Side-Chain Swaps in an Antibody Fv Against a DUF1272 Domain-Containing Protein

The starting design was an antibody Fv whose heavy and light variable domains both rested on the target, a DUF1272 domain-containing protein. Every complex described here was modeled, and every binding outcome was predicted from those models rather than measured.

Target sequence: MLQLRPNCECCNRDLPNESLDARICTFECTFCSDCAESKLNNTCPNCRGELVRRPRRPAAALARNPASTERVFNPAGCTPA

Starting design: VH: EVKLEESGGGLVQPGGSMKLSCAASGFDIRRYYMDWVRQSPEKGLEWVAEIFGSKHGGAIHYAESVKGRFTVSRDDSKSSVYLQMNSLRAEDTGIYYCSGANRGYWGQGTLVTVSA VL: QVVLTQSPGIMSASPGEKVTITCSASSSVKRMYWFQQKPGTSPKLWIYSTSNLASGVPARFRGSGSGTSYSLTISRMEAEDAATYYCQQDSSLPVTFGGGTKLEIK

The predicted pose of the binder on its target:
Amino acid sequence: MLQLRPNCECCNRDLPNESLDARICTFECTFCSDCAESKLNNTCPNCRGELVRRPRRPAAALARNPASTERVFNPAGCTPA
Amino acid sequence: EVKLEESGGGLVQPGGSMKLSCAASGFDIRRYYMDWVRQSPEKGLEWVAEIFGSKHGGAIHYAESVKGRFTVSRDDSKSSVYLQMNSLRAEDTGIYYCSGANRGYWGQGTLVTVSA
Amino acid sequence: QVVLTQSPGIMSASPGEKVTITCSASSSVKRMYWFQQKPGTSPKLWIYSTSNLASGVPARFRGSGSGTSYSLTISRMEAEDAATYYCQQDSSLPVTFGGGTKLEIK
């Protein structure tokens, strides 16, 4: 099932299910639209695949299958140290 | 603090074998792909191989010049990536770096000299 | 494979001069990376995804370009900027690097 991760890996911005700003790769790495476009050129830094709009989970499905609480924030992903 | 540390380099005769290690600390190699990049005066910086994070399918790709002779592997429990080099040639001589997170982190390099 | 040709191979600049280093790709790429290397050290990521400065890189650096033509610009040369700069593409395998531009201070 698609993992709805809670934040942008680049800037740590919250990306709840209702957000229209979440972008994902095929392995569900998650970035906000600003970072995906300006820093990543819509390409996942972890798998080199495309970043596309994350679909939102319908409310009934969300109740049964809640969003992930696994928070991944890695400054190296978009702005290497 | 992120650290990558290569080891295992040295002198080897043509046709010989050598295994390089890259120990990573301070980041999760399961999420990020790692590379081997080598450097020599003749060829400059040359990408050798990559291995994607195990959470991202773990795909492995090689430069044509090393395909069939070099093998990349990983041990996630040791946070380490390896480069097994077989059938070594003089043109494989150089400093071998491991790098990670889209080449944002680099180790110090380990010298490999292939000489008769 | 995509061949990256850097120009110039070597250049000198006085403090305060504007420096421009170019990287030409043999076919179109989606983005360019730049690395700084000083003698006896590993390369350091300097500019990523064409125009983004890596952490700790001074604001006098700028990356730009698209398609087959990319550049690294230093608005005002400083002595500490003397180094070799490499461009790199990862839009198609194999990953390739430019031959480097050695930038020296006058």

Residues are numbered sequentially along each chain, not by an antibody scheme, and binder residues are labeled heavy or light.

The heavy chain gathered around the target loop bearing N46, C47 and R48. Heavy E50 formed a salt bridge with target R48, heavy Y33 hydrogen-bonded to the same arginine, and heavy F52 lay against target C47. Heavy R31 paired with target E70. The light chain met the target between S38 and T43, and also along its C-terminal tail, where light L45, Y48 and S55 surrounded target P80.

1. In comparison to the starting design, the mutant carrying heavy F52W + light Y48F + light L93W showed a loss of predicted affinity. Heavy F52 had rested on target C47, light Y48 had hydrogen-bonded to the backbone of target C78, and light L93 had grazed target R48. Phenylalanine lacks tyrosine's hydroxyl and both tryptophans add bulk, but the mutant could not be placed reliably, so the cause stayed uncertain. The starting design remained the running best.

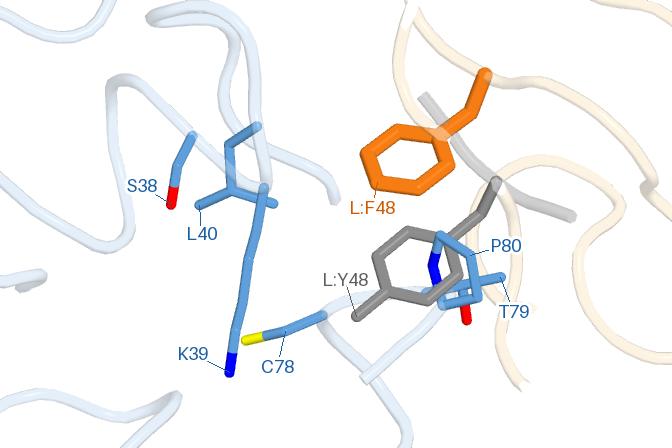
Light Y48F beside target K39, C78, T79 and P80, with the old side chain gray, the new one orange and target residues blue. These views use one predicted model apiece and draw its polar contacts as dashes; a bond that most other predictions lack is treated as absent in the text.

2. Heavy R103H + heavy G104N yielded a binder predicted to grip the target less firmly than the running best. Heavy R103 had sat near the like charge of target R48, while heavy G104 had brushed target P80 and A81. No trustworthy complex emerged. Any relief of repulsion may have been outweighed by losing glycine, which permits loop shapes that other residues resist.

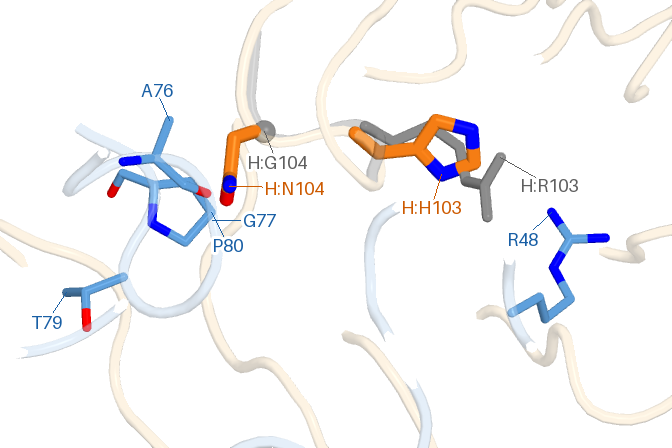
Heavy R103H + heavy G104N, laid onto the earlier design's pose, near target R48, A76, G77 and P80.

3. Heavy F52I + light D90Q seemed to diminish predicted affinity. The swaps took an aromatic ring away from target C47 and neutralized an acid at the fringe of target R48. Either loss could have mattered, but the mutant's position was too uncertain to show new contacts.

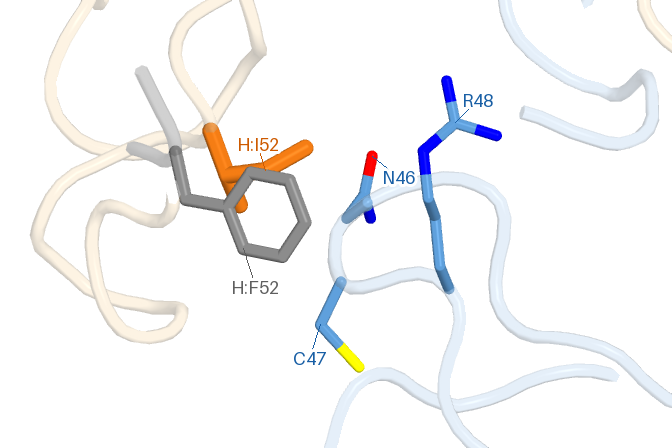
Heavy F52I beside target N46, C47 and R48.

4. Given light Y48S + light S49D, the binder was expected to bind the target worse. Light Y48 had spanned target K39 and C78 through P80, and light S49 had hydrogen-bonded to the backbone of target K39. Serine cannot cover the area of a tyrosine, and aspartate lacks serine's hydrogen-bond donor. Without a dependable model of the mutant, these remained possible explanations only.

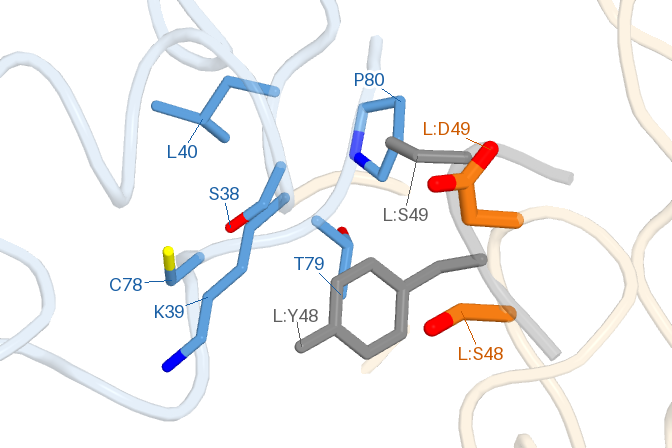
Light Y48S + light S49D among target S38 through L40 and C78 through P80.

5. The heavy Y32S + light R31M + light S49Y change seemed to help predicted binding greatly. Light Y49 traded serine's hydrogen bond for packing across target K39, L40 and N41. Light M31 stayed against target T43 without arginine's hydrogen bond, and heavy S32 gave up tyrosine's contacts with target N46 and N74. Elsewhere, heavy H56 reached target C29, light K30 lost a backbone hydrogen bond to target N41, and light Y48 stopped packing against target C78 and T79. The broad new ring, or less positive charge near a basic part of the target, may have outweighed these losses, though no swap was tested alone. This mutant became the running best.

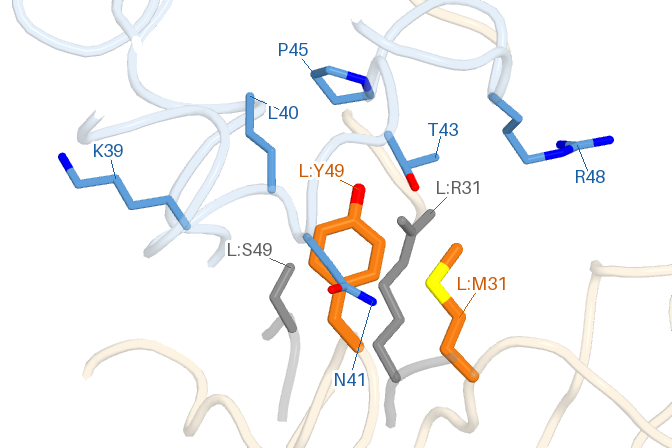
Light R31M + light S49Y beside target K39, L40, N41 and T43.

6. Heavy E50D + light D90E was computed to be strongly unfavorable for binding. In the running best, both acids formed salt bridges with target R48. Both bridges survived, and heavy Y33 even gained a hydrogen bond to that arginine, so the contacts did not explain the loss. Shortening one acid and lengthening the other may have strained their geometry.

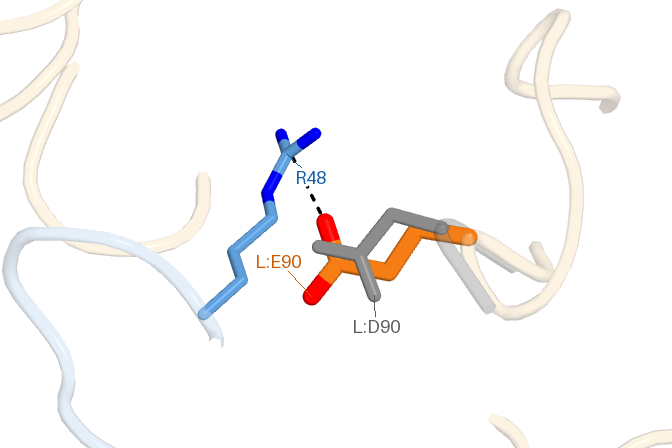
Light D90E beside target R48.

7. Compared with the running best, the binder carrying heavy R31D + heavy Y105F + light A54K showed a large loss of predicted affinity. Heavy R31 had bridged to target E70 and leaned on V72, despite the positive target R5 nearby. Heavy D31 lost those contacts and approached another acid, target E9. Heavy F105 kept target A76 but released A81, and light K54 settled against target P80 while light L45 lost its contact there. The charge reversal was a plausible cause, although the rearranged tail contacts may have contributed.

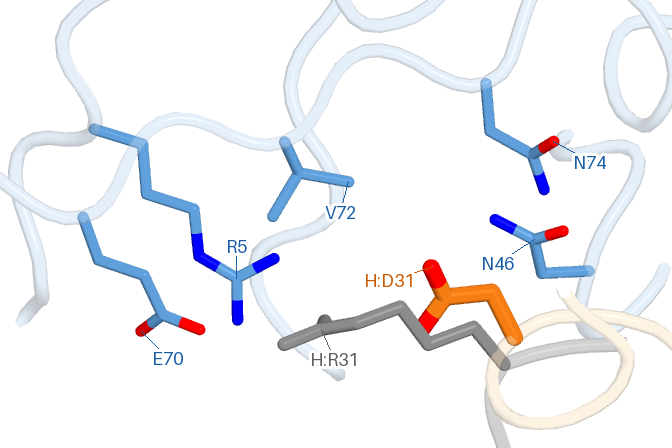
Heavy R31D near target R5, E70 and V72.

8. Heavy R31P + light L93M yielded a binder expected to hold the target less firmly. Heavy P31 only skimmed target N46 and N74, forfeiting the salt bridge to E70 and the packing against V72. Light M93, like the leucine before it, hardly reached target R48. The contacts therefore pointed to the missing arginine as the likelier cause.

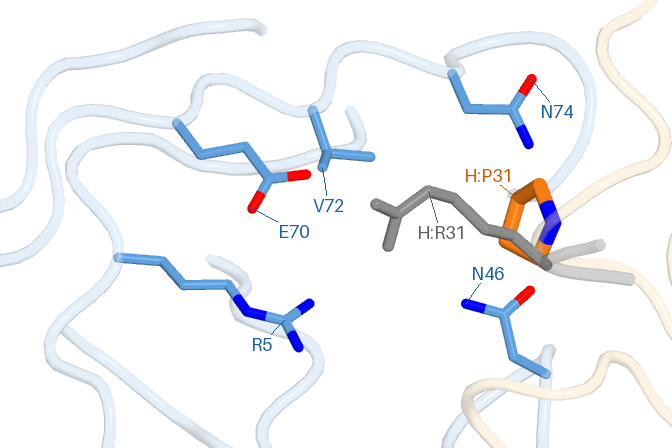
Heavy R31P near target N46, E70, V72 and N74.

9. Heavy Y105I + light Y49D appeared to diminish predicted affinity sharply. Heavy Y105 had lain against target A76 and A81, and light Y49 across target K39, L40 and N41. The mutant found no convincing orientation. A short, charged aspartate was probably a poor substitute for the light-chain ring, even near a lysine, but its effect could not be separated from the other swap.

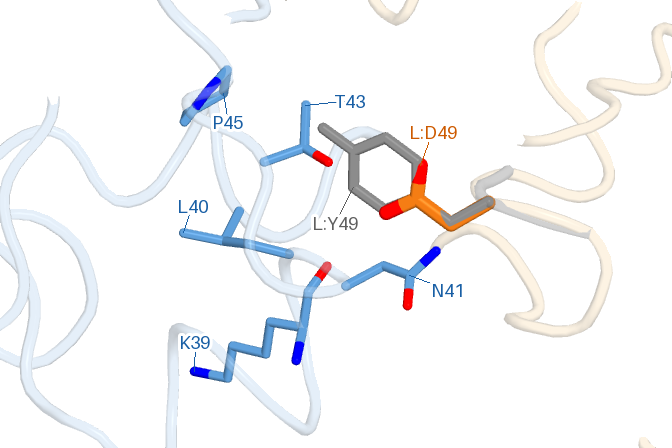
Light Y49D, laid onto the earlier design's pose, beside target K39, L40 and N41.

10. With heavy R31K + light S55I, the binder was predicted to bind the target worse. Heavy K31 kept the positive charge but lost the bridge to target E70, making only glancing contact with N46, V72 and N74. This suggested that arginine's reach and forked tip mattered beyond its charge. Light I55 packed against target T79 and A81 but lacked the backbone hydrogen bond that serine had shared with target P80.

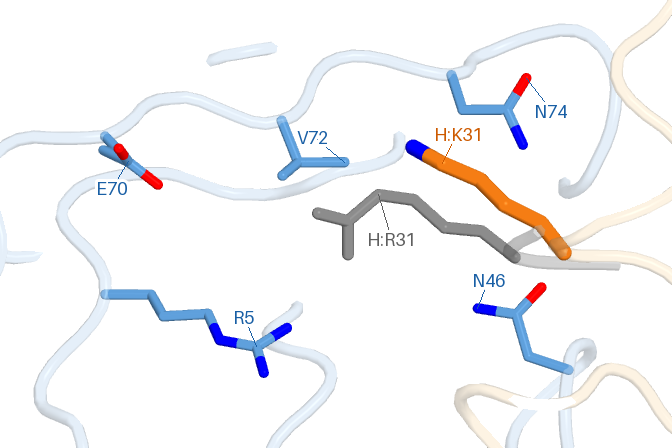
Heavy R31K near target N46, E70, V72 and N74.

11. The heavy Y33L + heavy F52G + light A54D change seemed to hurt predicted binding badly. Heavy Y33 and F52 had pressed against target R48 and C47, respectively, and light A54 had sat at the edge of target P80. Removing both rings may have left the central target loop unsupported, although the modeled complex was too doubtful to confirm this.

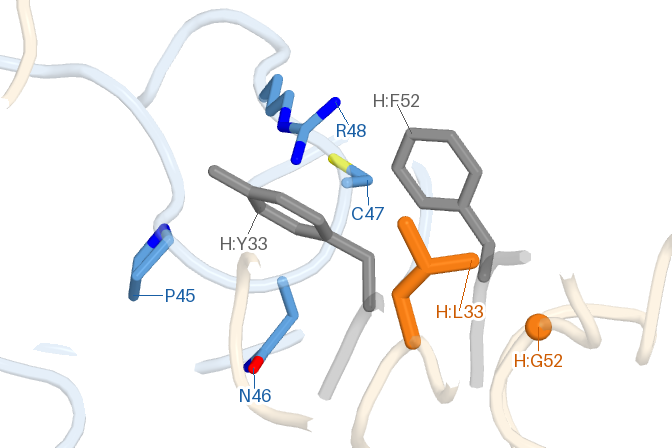
Heavy Y33L + heavy F52G beside target P45 through R48.

12. Heavy Y33G + light N52Y + light L93R was predicted to be highly unfavorable for binding. The swaps removed the ring lying against target R48, replaced an asparagine hydrogen-bonded to the backbone of target S38, and introduced a positive charge at a position bordering R48. Each was a plausible liability, and no reliable placement was available to distinguish them.

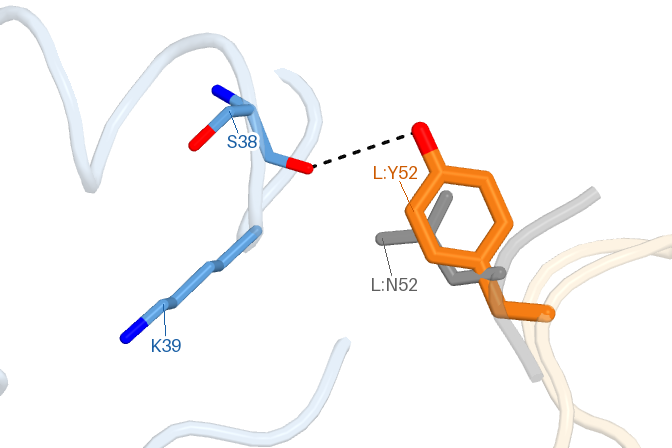
Light N52Y beside target S38 and K39.

13. Relative to the running best, the mutant carrying light Y48A + light Y49E showed a loss of computed affinity. Light A48 scarcely reached target P80, against which the tyrosine had packed. Light E49 still covered target K39, L40 and N41, and light M31 gained contact with N41. Aromatic rings pack well against proline, so the loss at light position 48 offered the clearest explanation, though glutamate may also have fitted less well.

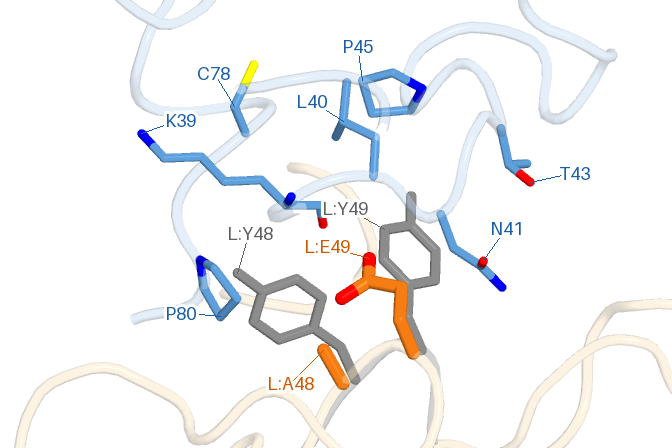
Light Y48A + light Y49E near target K39, L40, N41 and P80.

14. Light S55A + light L93S yielded a binder predicted to grip the target more firmly. Light A55 preserved both the backbone hydrogen bond with target P80 and the packing against A81, so neither needed serine's hydroxyl. Light S93 made no lasting contact, whereas leucine had grazed target R48. These small differences did not account for the gain. Both swaps were carried into the new running best.

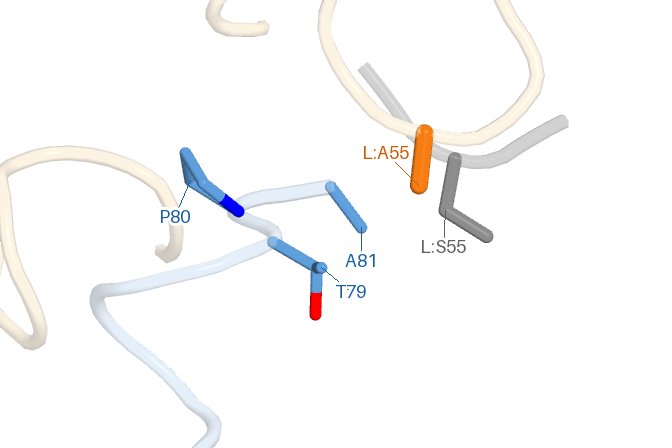
Light S55A beside target T79, P80 and A81.

15. Heavy F52D + light D90S seemed to diminish modeled affinity severely. Heavy F52 had covered target C47 and R48, and light D90 had packed against R48 and formed a salt bridge with it. The mutant could not be positioned with confidence. An acid at heavy position 52 apparently could not make up for losing both the ring and the established charge partner.

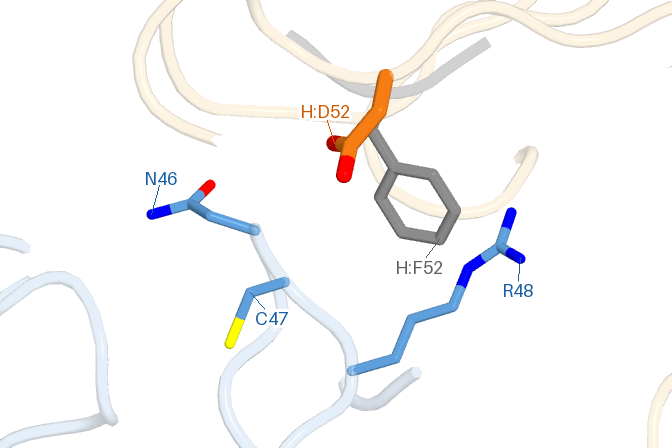
Heavy F52D beside target N46, C47 and R48.

16. Given heavy Y105V + light Y33W, the binder was expected to bind the target better. Heavy Y105 had rested on target A76 and A81, and light Y33 had brushed target R48, yet neither replacement touched the target consistently. Instead, heavy Y33 gained packing against target P45, and light A54 against target A81. The benefit may have been indirect, arising from a shift in how the Fv sat. This mutant became the running best.

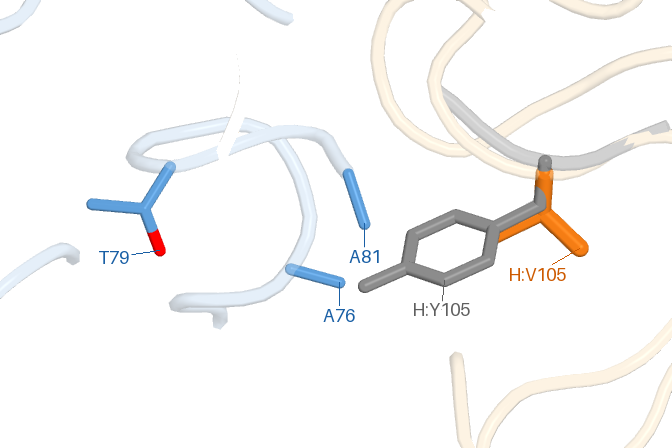
Heavy Y105V near target A76, T79 and A81.

17. The heavy H56Y + heavy R103I change appeared to hurt predicted binding greatly. Heavy Y56 retained contact with target F27, C29 and N46 and added a hydrogen bond to N46. Heavy I103 removed the like charge near target R48 and skimmed G77 and P80, while light M31 and Y49 gained packing against target T43 and K39, respectively. However, heavy Y33 lost target P45, heavy A101 lost target A76, and heavy N102 lost its hydrogen bond to the backbone of target G77. Disturbance of the third heavy-chain binding loop may have cost more than the local gains repaid.

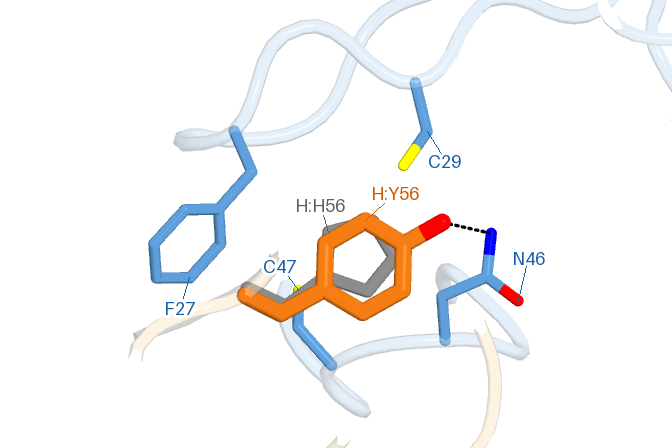
Heavy H56Y beside target F27, C29, N46 and C47.

The best design overall was mutant 16, which differed from the start by heavy Y32S + heavy Y105V + light R31M + light Y33W + light S49Y + light S55A + light L93S. Its interface was modeled with confidence, and its predicted binding was far better than that of the starting design.

Final design: VH: EVKLEESGGGLVQPGGSMKLSCAASGFDIRRSYMDWVRQSPEKGLEWVAEIFGSKHGGAIHYAESVKGRFTVSRDDSKSSVYLQMNSLRAEDTGIYYCSGANRGVWGQGTLVTVSA VL: QVVLTQSPGIMSASPGEKVTITCSASSSVKMMWWFQQKPGTSPKLWIYYTSNLAAGVPARFRGSGSGTSYSLTISRMEAEDAATYYCQQDSSSPVTFGGGTKLEIK

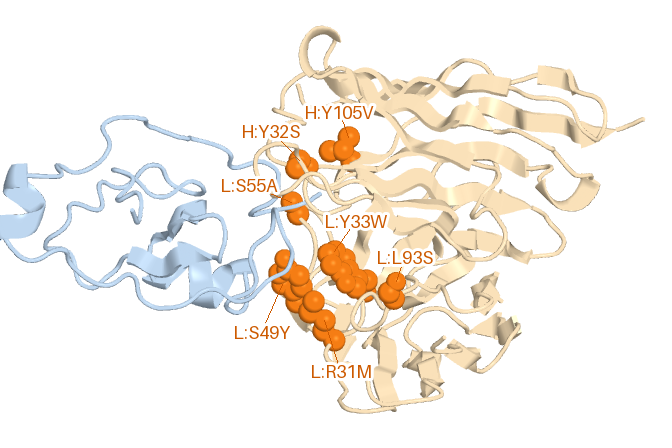
The whole final complex, with the target pale blue, the binder pale orange and side chains that differ from the start as orange spheres.

The predictions favored a binder that enclosed the target loop from P45 to R48 with acids and aromatic rings. Heavy E50 and light D90 supplied salt bridges to target R48, heavy Y33 and F52 packed along the loop, and heavy H56 extended the contact to target F27 and C29. At heavy position 31, arginine reached target E70 where aspartate, proline and lysine did not.

On the light chain, the predictions favored tyrosines at positions 48 and 49, against target P80 and the stretch around L40 and N41, with light N52 supplying hydrogen bonds nearby. A small residue at light position 55 preserved the backbone bond to the target's tail, which heavy A101 and N102 also held at A76 and G77.

Because swaps always came in groups, these preferences remained inferences. The changes to avoid, as the predictions had it, were stripping these rings, resizing or neutralizing the acids around target R48, putting an acid at light position 49, and replacing heavy R103 merely because its charge looked misplaced.